Target, a helix-turn-helix transcriptional regulator from Pseudomonadota (possibly one domain of it): MRQLAQAVGLSEKRLQAGFMSLYGQSVHGCLLQARMDAAAGLLRRGCSVTETAYSIGFSSLSHFIKAFKAHRGATPKAWLRGAAQ

Starting minibinder: MSKSKKKLTKEEKEKELEELFKSLGALAKAFGDLNKEYGEKFKKYYKELLSGKNPKKALFKLFAVSNQFNIHKKVLKLLFEFVIHEIREVLKS

Predicted starting complex, target first:
């Protein structure tokens, strides 16, 4: 978060307020959403849960599963089962 | 007392544009840095693939770099769109 604000040259407060107004979520939230959208695409294309997690930059499979469930409402496996039906 | 959020003096407008133009320049530099960083990673893992030591691992690293590059590009695009939006709003005021 702070690193992105420094790179852009805007205050952290302005950047976060603007993102909330324009996108409805923080910069960190947008990054997480981009990672989870990429994860969903990879899973649909047949990538394993493990390969998906590490290929999008997670260092822990358990952290990925928790983040995916929090973002998508179900674990990767359950989400794929619902999408296949 | 205070000005409405939608009305800027000429001086305030000029100050806002100066700050936003600097941000746009910084984002352009960040885009260049991102491309350089990921270009070096692609080259590194391509050389590892050509070495023949562990081609499956090298291919996975290339796959991972590609995914992470796309994710970072998406966030950088949102930052560009935000700054451009802010500039347009100041120009309309």

The site was a largely helical, hydrophobic surface. The binder's second helix ran from the target's Ser55 and Leu42, past Leu31, to Phe19 and Tyr23, while its first helix lay against Val8 and Leu10. The target's Arg14 offered a positive charge. No binder here was made or assayed, and all structures and outcomes were computed.

## Design 1: S93N

The binder's terminal Ser93 had no steady target contact. S93N was predicted to be equivalent to the running best, then the starting design. Asn93 made no lasting contact either.

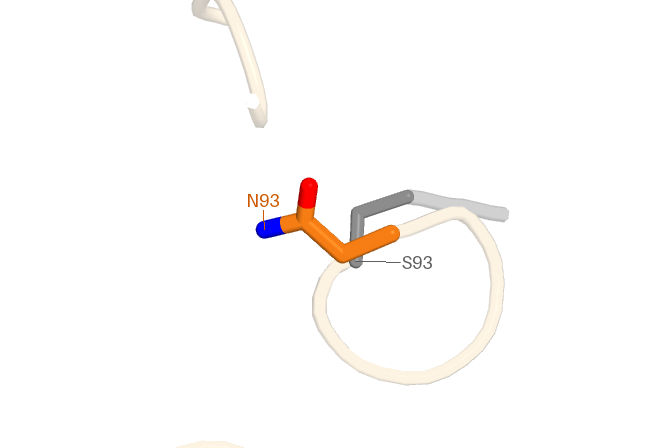
S93N, with no target residue near enough to draw; close-ups show old side chains in gray, new ones in orange and target residues in blue. Dashes in these pictures mark polar contacts in a single prediction; the description keeps to bonds found in a majority of the models.

## Design 2: L78Y+E86A

Leu78 packed against the target's Phe19, Tyr23 and Cys30, and Glu86 formed a salt bridge with its Arg14. With L78Y+E86A, predicted binding came out far weaker than for the running best. Tyr78 kept the same partners, but Ala86 lost the bridge. The missing charge, the bulkier ring or both could have been responsible.

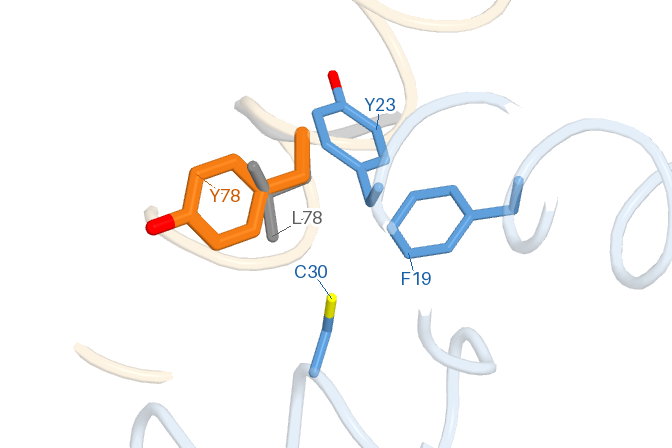
L78Y beside target Phe19, Tyr23 and Cys30.

## Design 3: E19T

The binder's Glu19 rested on target Leu10 and paired with Arg14. Modelled binding under E19T was preserved. Thr19 only grazed both, suggesting that this bridge was dispensable while the binder's Glu16 and Glu86 still engaged Arg14.

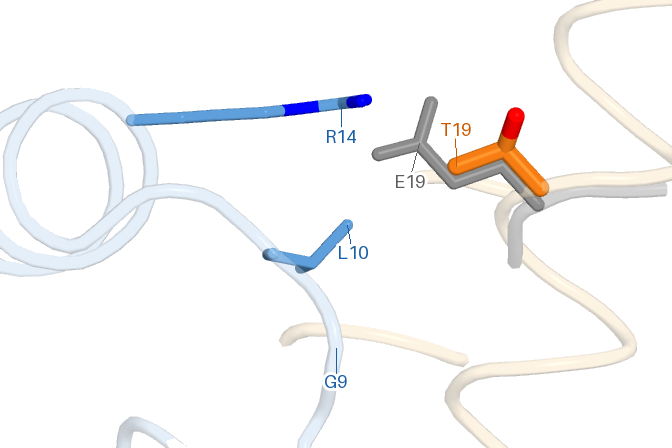
E19T near target Gly9, Leu10 and Arg14.

## Design 4: V75M+E81G

Val75 packed against target Leu31, and Glu81 brushed Tyr23. V75M+E81G was predicted to bind more strongly and became the running best. Met75 reached the target's Met1 and Cys30 as well as Leu31, whereas Gly81 made only glancing contacts. Methionine's long, flexible chain plausibly covered more hydrophobic surface, though this design could not separate the two edits.

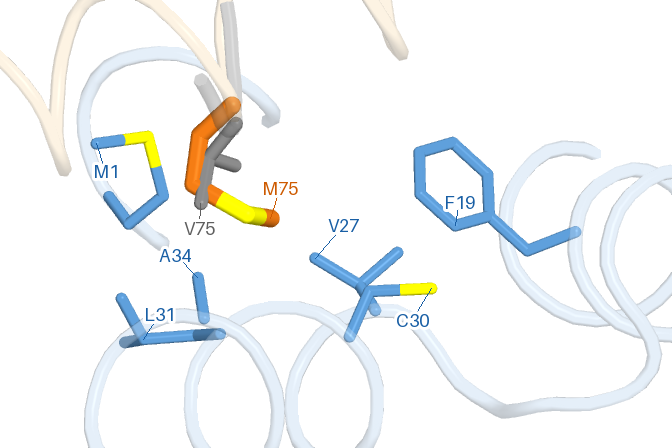
V75M among target Met1, Phe19, Val27, Cys30, Leu31 and Ala34.

## Design 5: I71A

Ile71 sat against the target's Arg35, Ala38 and Ile56. With I71A, computed binding came out far weaker than for the running best. Ala71 merely skimmed target Ala34. A methyl group probably left empty the space that isoleucine had filled.

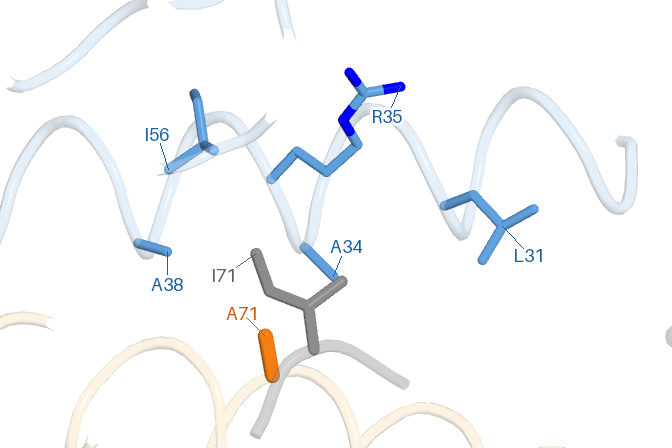
I71A among target Leu31, Ala34, Arg35, Ala38 and Ile56.

## Design 6: A64S

Ala64 lay against target Ser55. Predicted binding under A64S was preserved. Ser64 kept that contact, so another small side chain apparently fitted, although the binder's Gln68 lost its hydrogen bond to the Ser55 backbone.

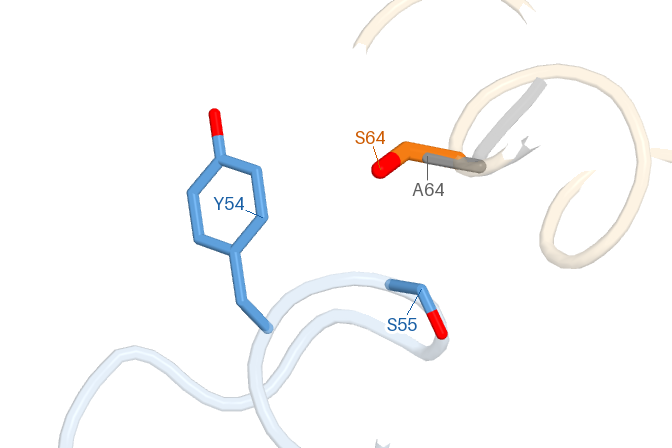
A64S beside target Tyr54 and Ser55.

## Design 7: L76F

Leu76 packed against target Leu4. L76F was predicted to be stronger than the running best and replaced it, carrying Met75 and Gly81 along. Phe76 had the same partner, so the contacts did not explain the gain; the broader ring may have covered Leu4 better.

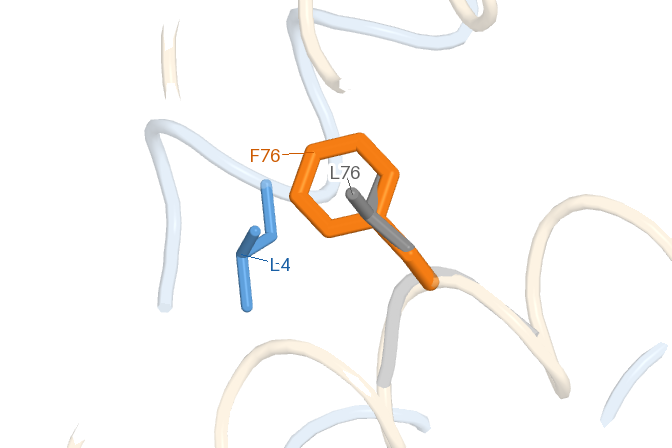
L76F beside target Leu4.

## Design 8: K3P+M75V

The binder's Lys3, in a loop, had no steady target contact, while Met75 now touched target Leu4, Cys30 and Leu31. With K3P+M75V, modelled binding came out weaker than for the running best. Pro3 stayed clear of the target, and Val75 retained only Leu31. The shorter reach at position 75 was the likelier cause.

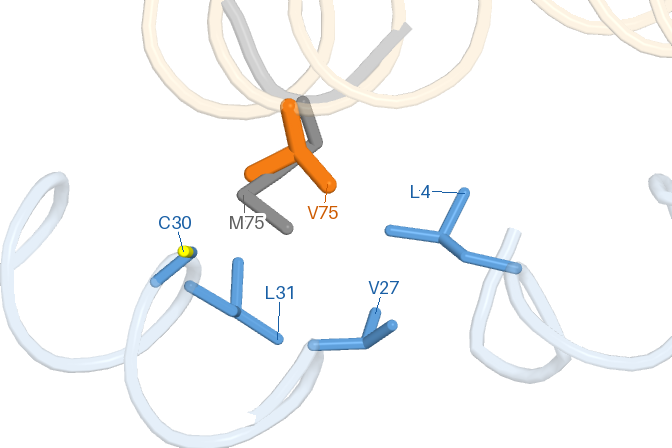
M75V among target Leu4, Val27, Cys30 and Leu31.

## Design 9: A26S+V83I

Ala26 and Val83 lightly touched target Ala7 and Val8, respectively. Computed binding under A26S+V83I was essentially unchanged. Ser26 remained marginal and Ile83 packed against Val8, but the binder's Met75 and Phe76 lost target Leu4, perhaps cancelling the gain.

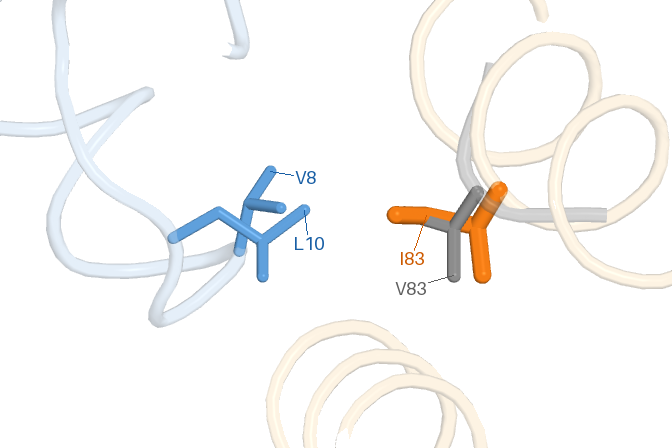
V83I near target Val8 and Leu10.

## Design 10: A64S

Ala64, still against target Ser55, was edited again, now with Phe76 present. A64S was predicted to be equivalent to the running best. Ser64 kept its contact, and a new salt bridge between binder Lys74 and target Asp37 brought no evident benefit.

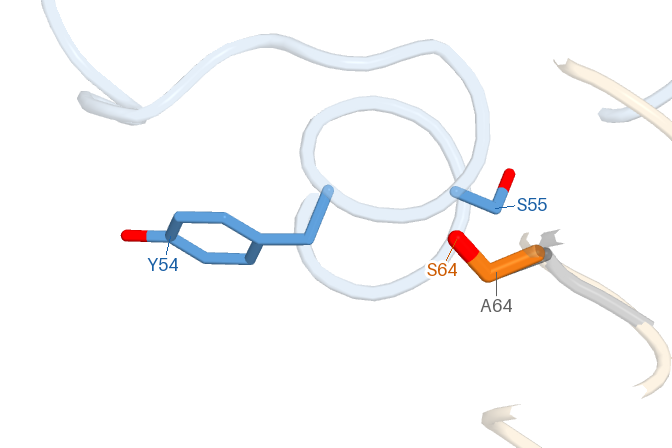
A64S next to target Tyr54 and Ser55.

## Design 11: M75V+G81E

Met75 spanned target Leu4, Cys30 and Leu31, and Gly81 skimmed Leu22 and Tyr23. With M75V+G81E, which restored both starting residues, predicted binding came out weaker than for the running best. Val75 held only Leu31, and Glu81 brushed Tyr23. Design 8 had declined even with Gly81 present, which pointed to methionine as the more useful of the pair.

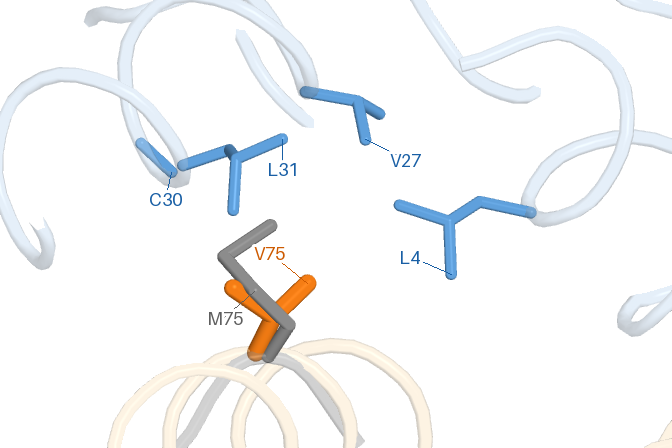
M75V with target Leu4, Val27, Cys30 and Leu31.

## Design 12: I84A

Ile84 had no steady target contact. Modelled binding under I84A was preserved. Ala84 had none either, so this truncation, unlike I71A, probably opened no gap at the interface.

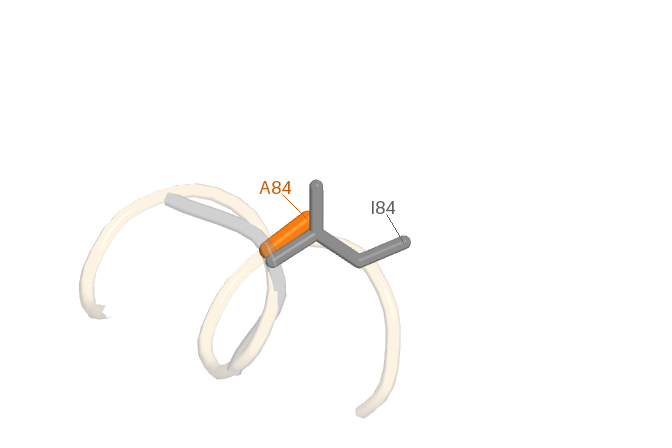
I84A, with no target residue near enough to draw.

## Design 13: S23L

The binder's Ser23 hydrogen-bonded to the backbone of target Val8 and packed against Leu10. S23L was predicted to be far weaker than the running best. Leu23 only grazed target Ala7 and Ser11, and binder Leu79 lost Val8. Leucine had no hydroxyl to make the bond and was probably too large for this close approach.

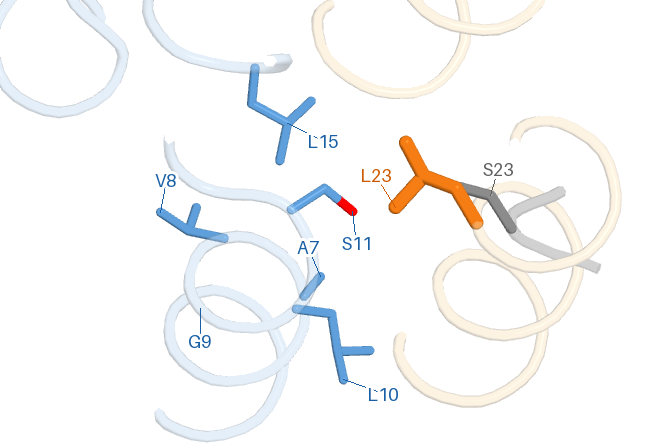
S23L among target Ala7, Val8, Gly9, Leu10, Ser11 and Leu15.

## Design 14: H72N

His72 made faint contact with target Leu4. With H72N, computed binding came out about equal to the running best. Asn72 had no steady contact, suggesting that the histidine had contributed little.

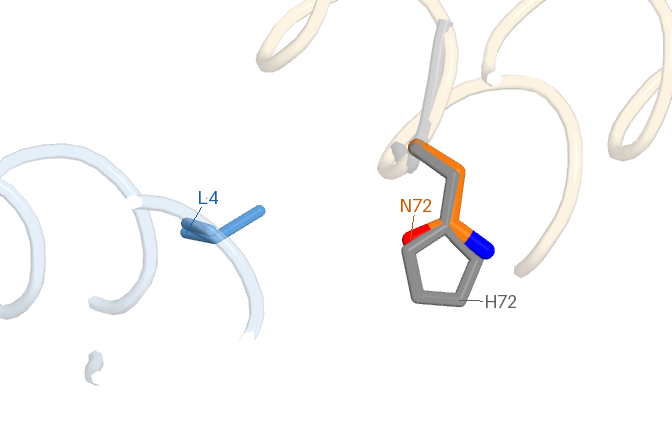
H72N near target Leu4.

## Design 15: M75V+L78R

Met75 touched target Leu4, Cys30 and Leu31, and Leu78 lay against Phe19, Tyr23 and Cys30. Predicted binding under M75V+L78R was impaired. Val75 lost Leu4, while Arg78 kept leucine's partners. A charge would be expected to suit this hydrophobic patch poorly, but the other designs containing M75V had declined too, so arginine's share was unclear.

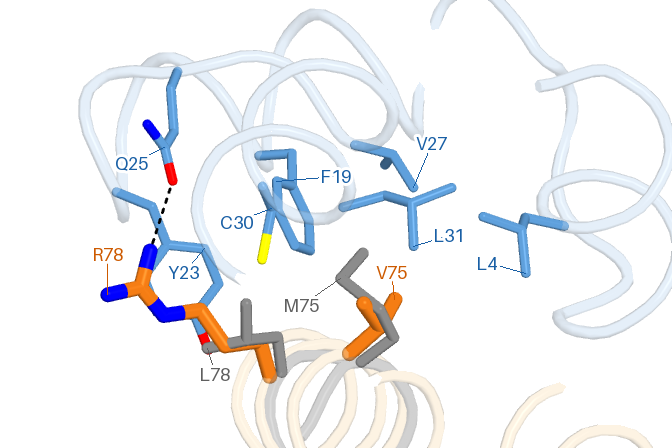
M75V+L78R among target Leu4, Phe19, Tyr23, Gln25, Val27, Cys30 and Leu31.

## Design 16: L79F+H85M

Leu79 packed against target Leu4, Val8 and Phe19, and His85 against Leu22. L79F+H85M was predicted to be equivalent to the running best. Phe79 added target Ala5, Leu15 and Val27, and Met85 kept Leu22. The larger ring apparently fitted, but losses elsewhere, including binder Met75's contact with Leu4, may have offset its wider reach.

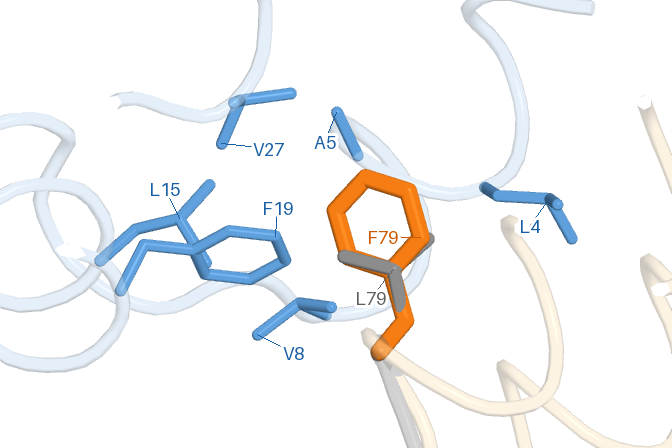
L79F among target Leu4, Ala5, Val8, Leu15, Phe19 and Val27.

## Design 17: F63Y

Phe63 nestled against target Leu42, Cys47 and Ser55. With F63Y, modelled binding came out weaker than for the running best. Tyr63 retained only Leu42, so the added hydroxyl probably displaced a closely fitted ring.

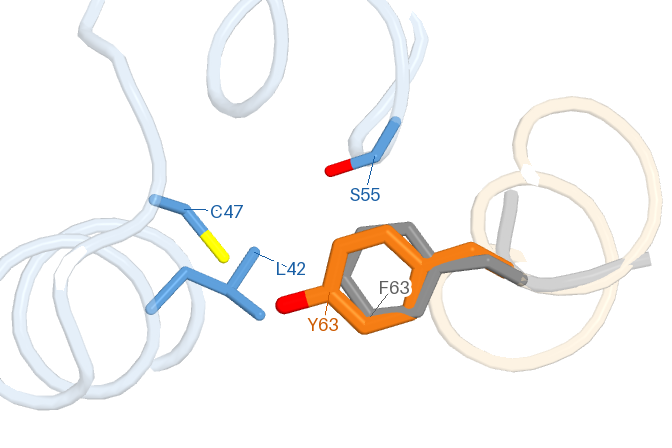
F63Y beside target Leu42, Cys47 and Ser55.

## Design 18: A30M+F63L

The binder's Ala30 brushed target Ala7, and Phe63 touched Leu42, Cys47 and Ser55. Computed binding under A30M+F63L was impaired. Met30 packed against Ala7, but Leu63 had no steady contact. Although the edits came together, this result and F63Y both suggested that the site favored phenylalanine's particular shape.

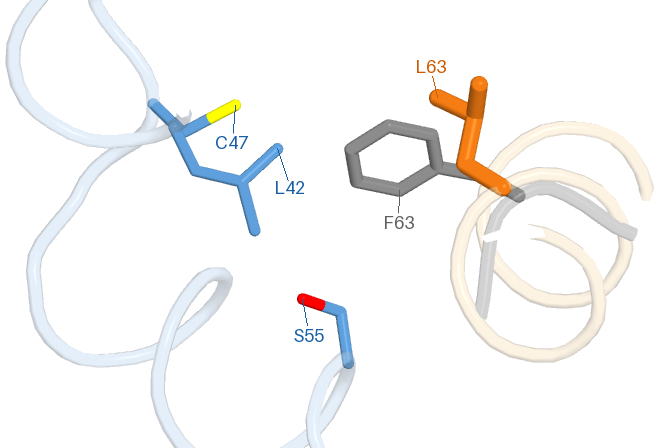
F63L beside target Leu42, Cys47 and Ser55.

## Design 19: E19D+L78F

Glu19 by now only grazed target Leu10, while Leu78 packed against target Phe19, Tyr23 and Cys30. E19D+L78F was predicted to be weaker than the running best. Asp19 had no steady contact. Phe78 kept leucine's partners, but the binder's Met75 and Phe76 lost target Leu4. Since E19T had been tolerated, ring bulk at position 78 was the likelier cause, consistent with design 2, though neither design isolated it.

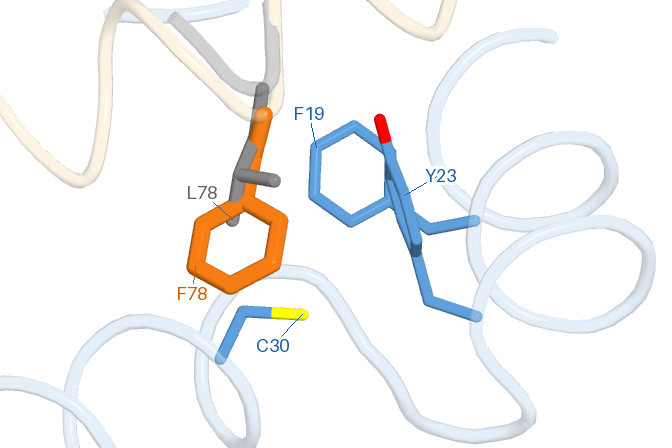
L78F beside target Phe19, Tyr23 and Cys30.

## What the predictions favor

The best design overall was design 7, carrying V75M+L76F+E81G. It had a confidently modelled interface and was predicted to bind more strongly than the starting design.

Final sequence: MSKSKKKLTKEEKEKELEELFKSLGALAKAFGDLNKEYGEKFKKYYKELLSGKNPKKALFKLFAVSNQFNIHKKMFKLLFGFVIHEIREVLKS

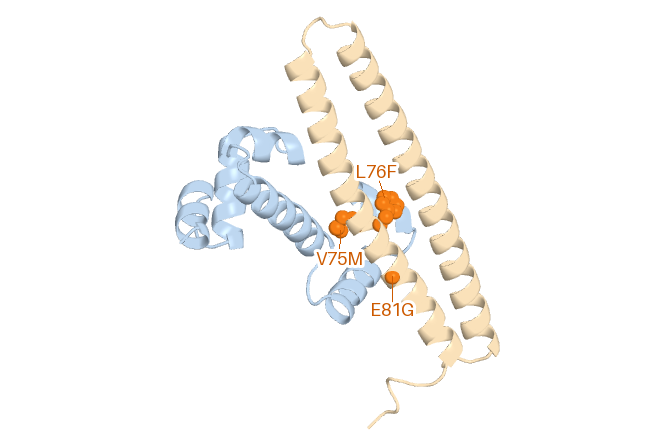
The final complex, with the target in pale blue, the binder in pale orange and side chains that differ from the start as orange spheres.

The predictions favored well-fitted hydrophobic side chains along the binder's second helix: phenylalanine at 63 against target Leu42, Cys47 and Ser55; isoleucine at 71 against Arg35, Ala38 and Ile56; methionine at 75 across Leu4, Cys30 and Leu31; and phenylalanine at 76 over Leu4. Leucine remained the safest choice at 78, while 79 accepted leucine or phenylalanine. The binder's Phe82, never edited, covered the target's Leu15, Phe19 and Leu22.

Among polar contacts, the predictions favored a small hydrogen-bonding residue, serine, at binder position 23 for the backbone of target Val8. Glu16 and Glu86 paired with target Arg14, though neither was edited alone. Binder positions 19, 64, 72, 84 and 93 tolerated the single edits tried.

The predictions argued against shortening the side chains at binder positions 71 and 75, replacing Phe63 even with close relatives, putting a bulky hydrophobic residue at 23 and, less certainly, placing an aromatic ring at 78.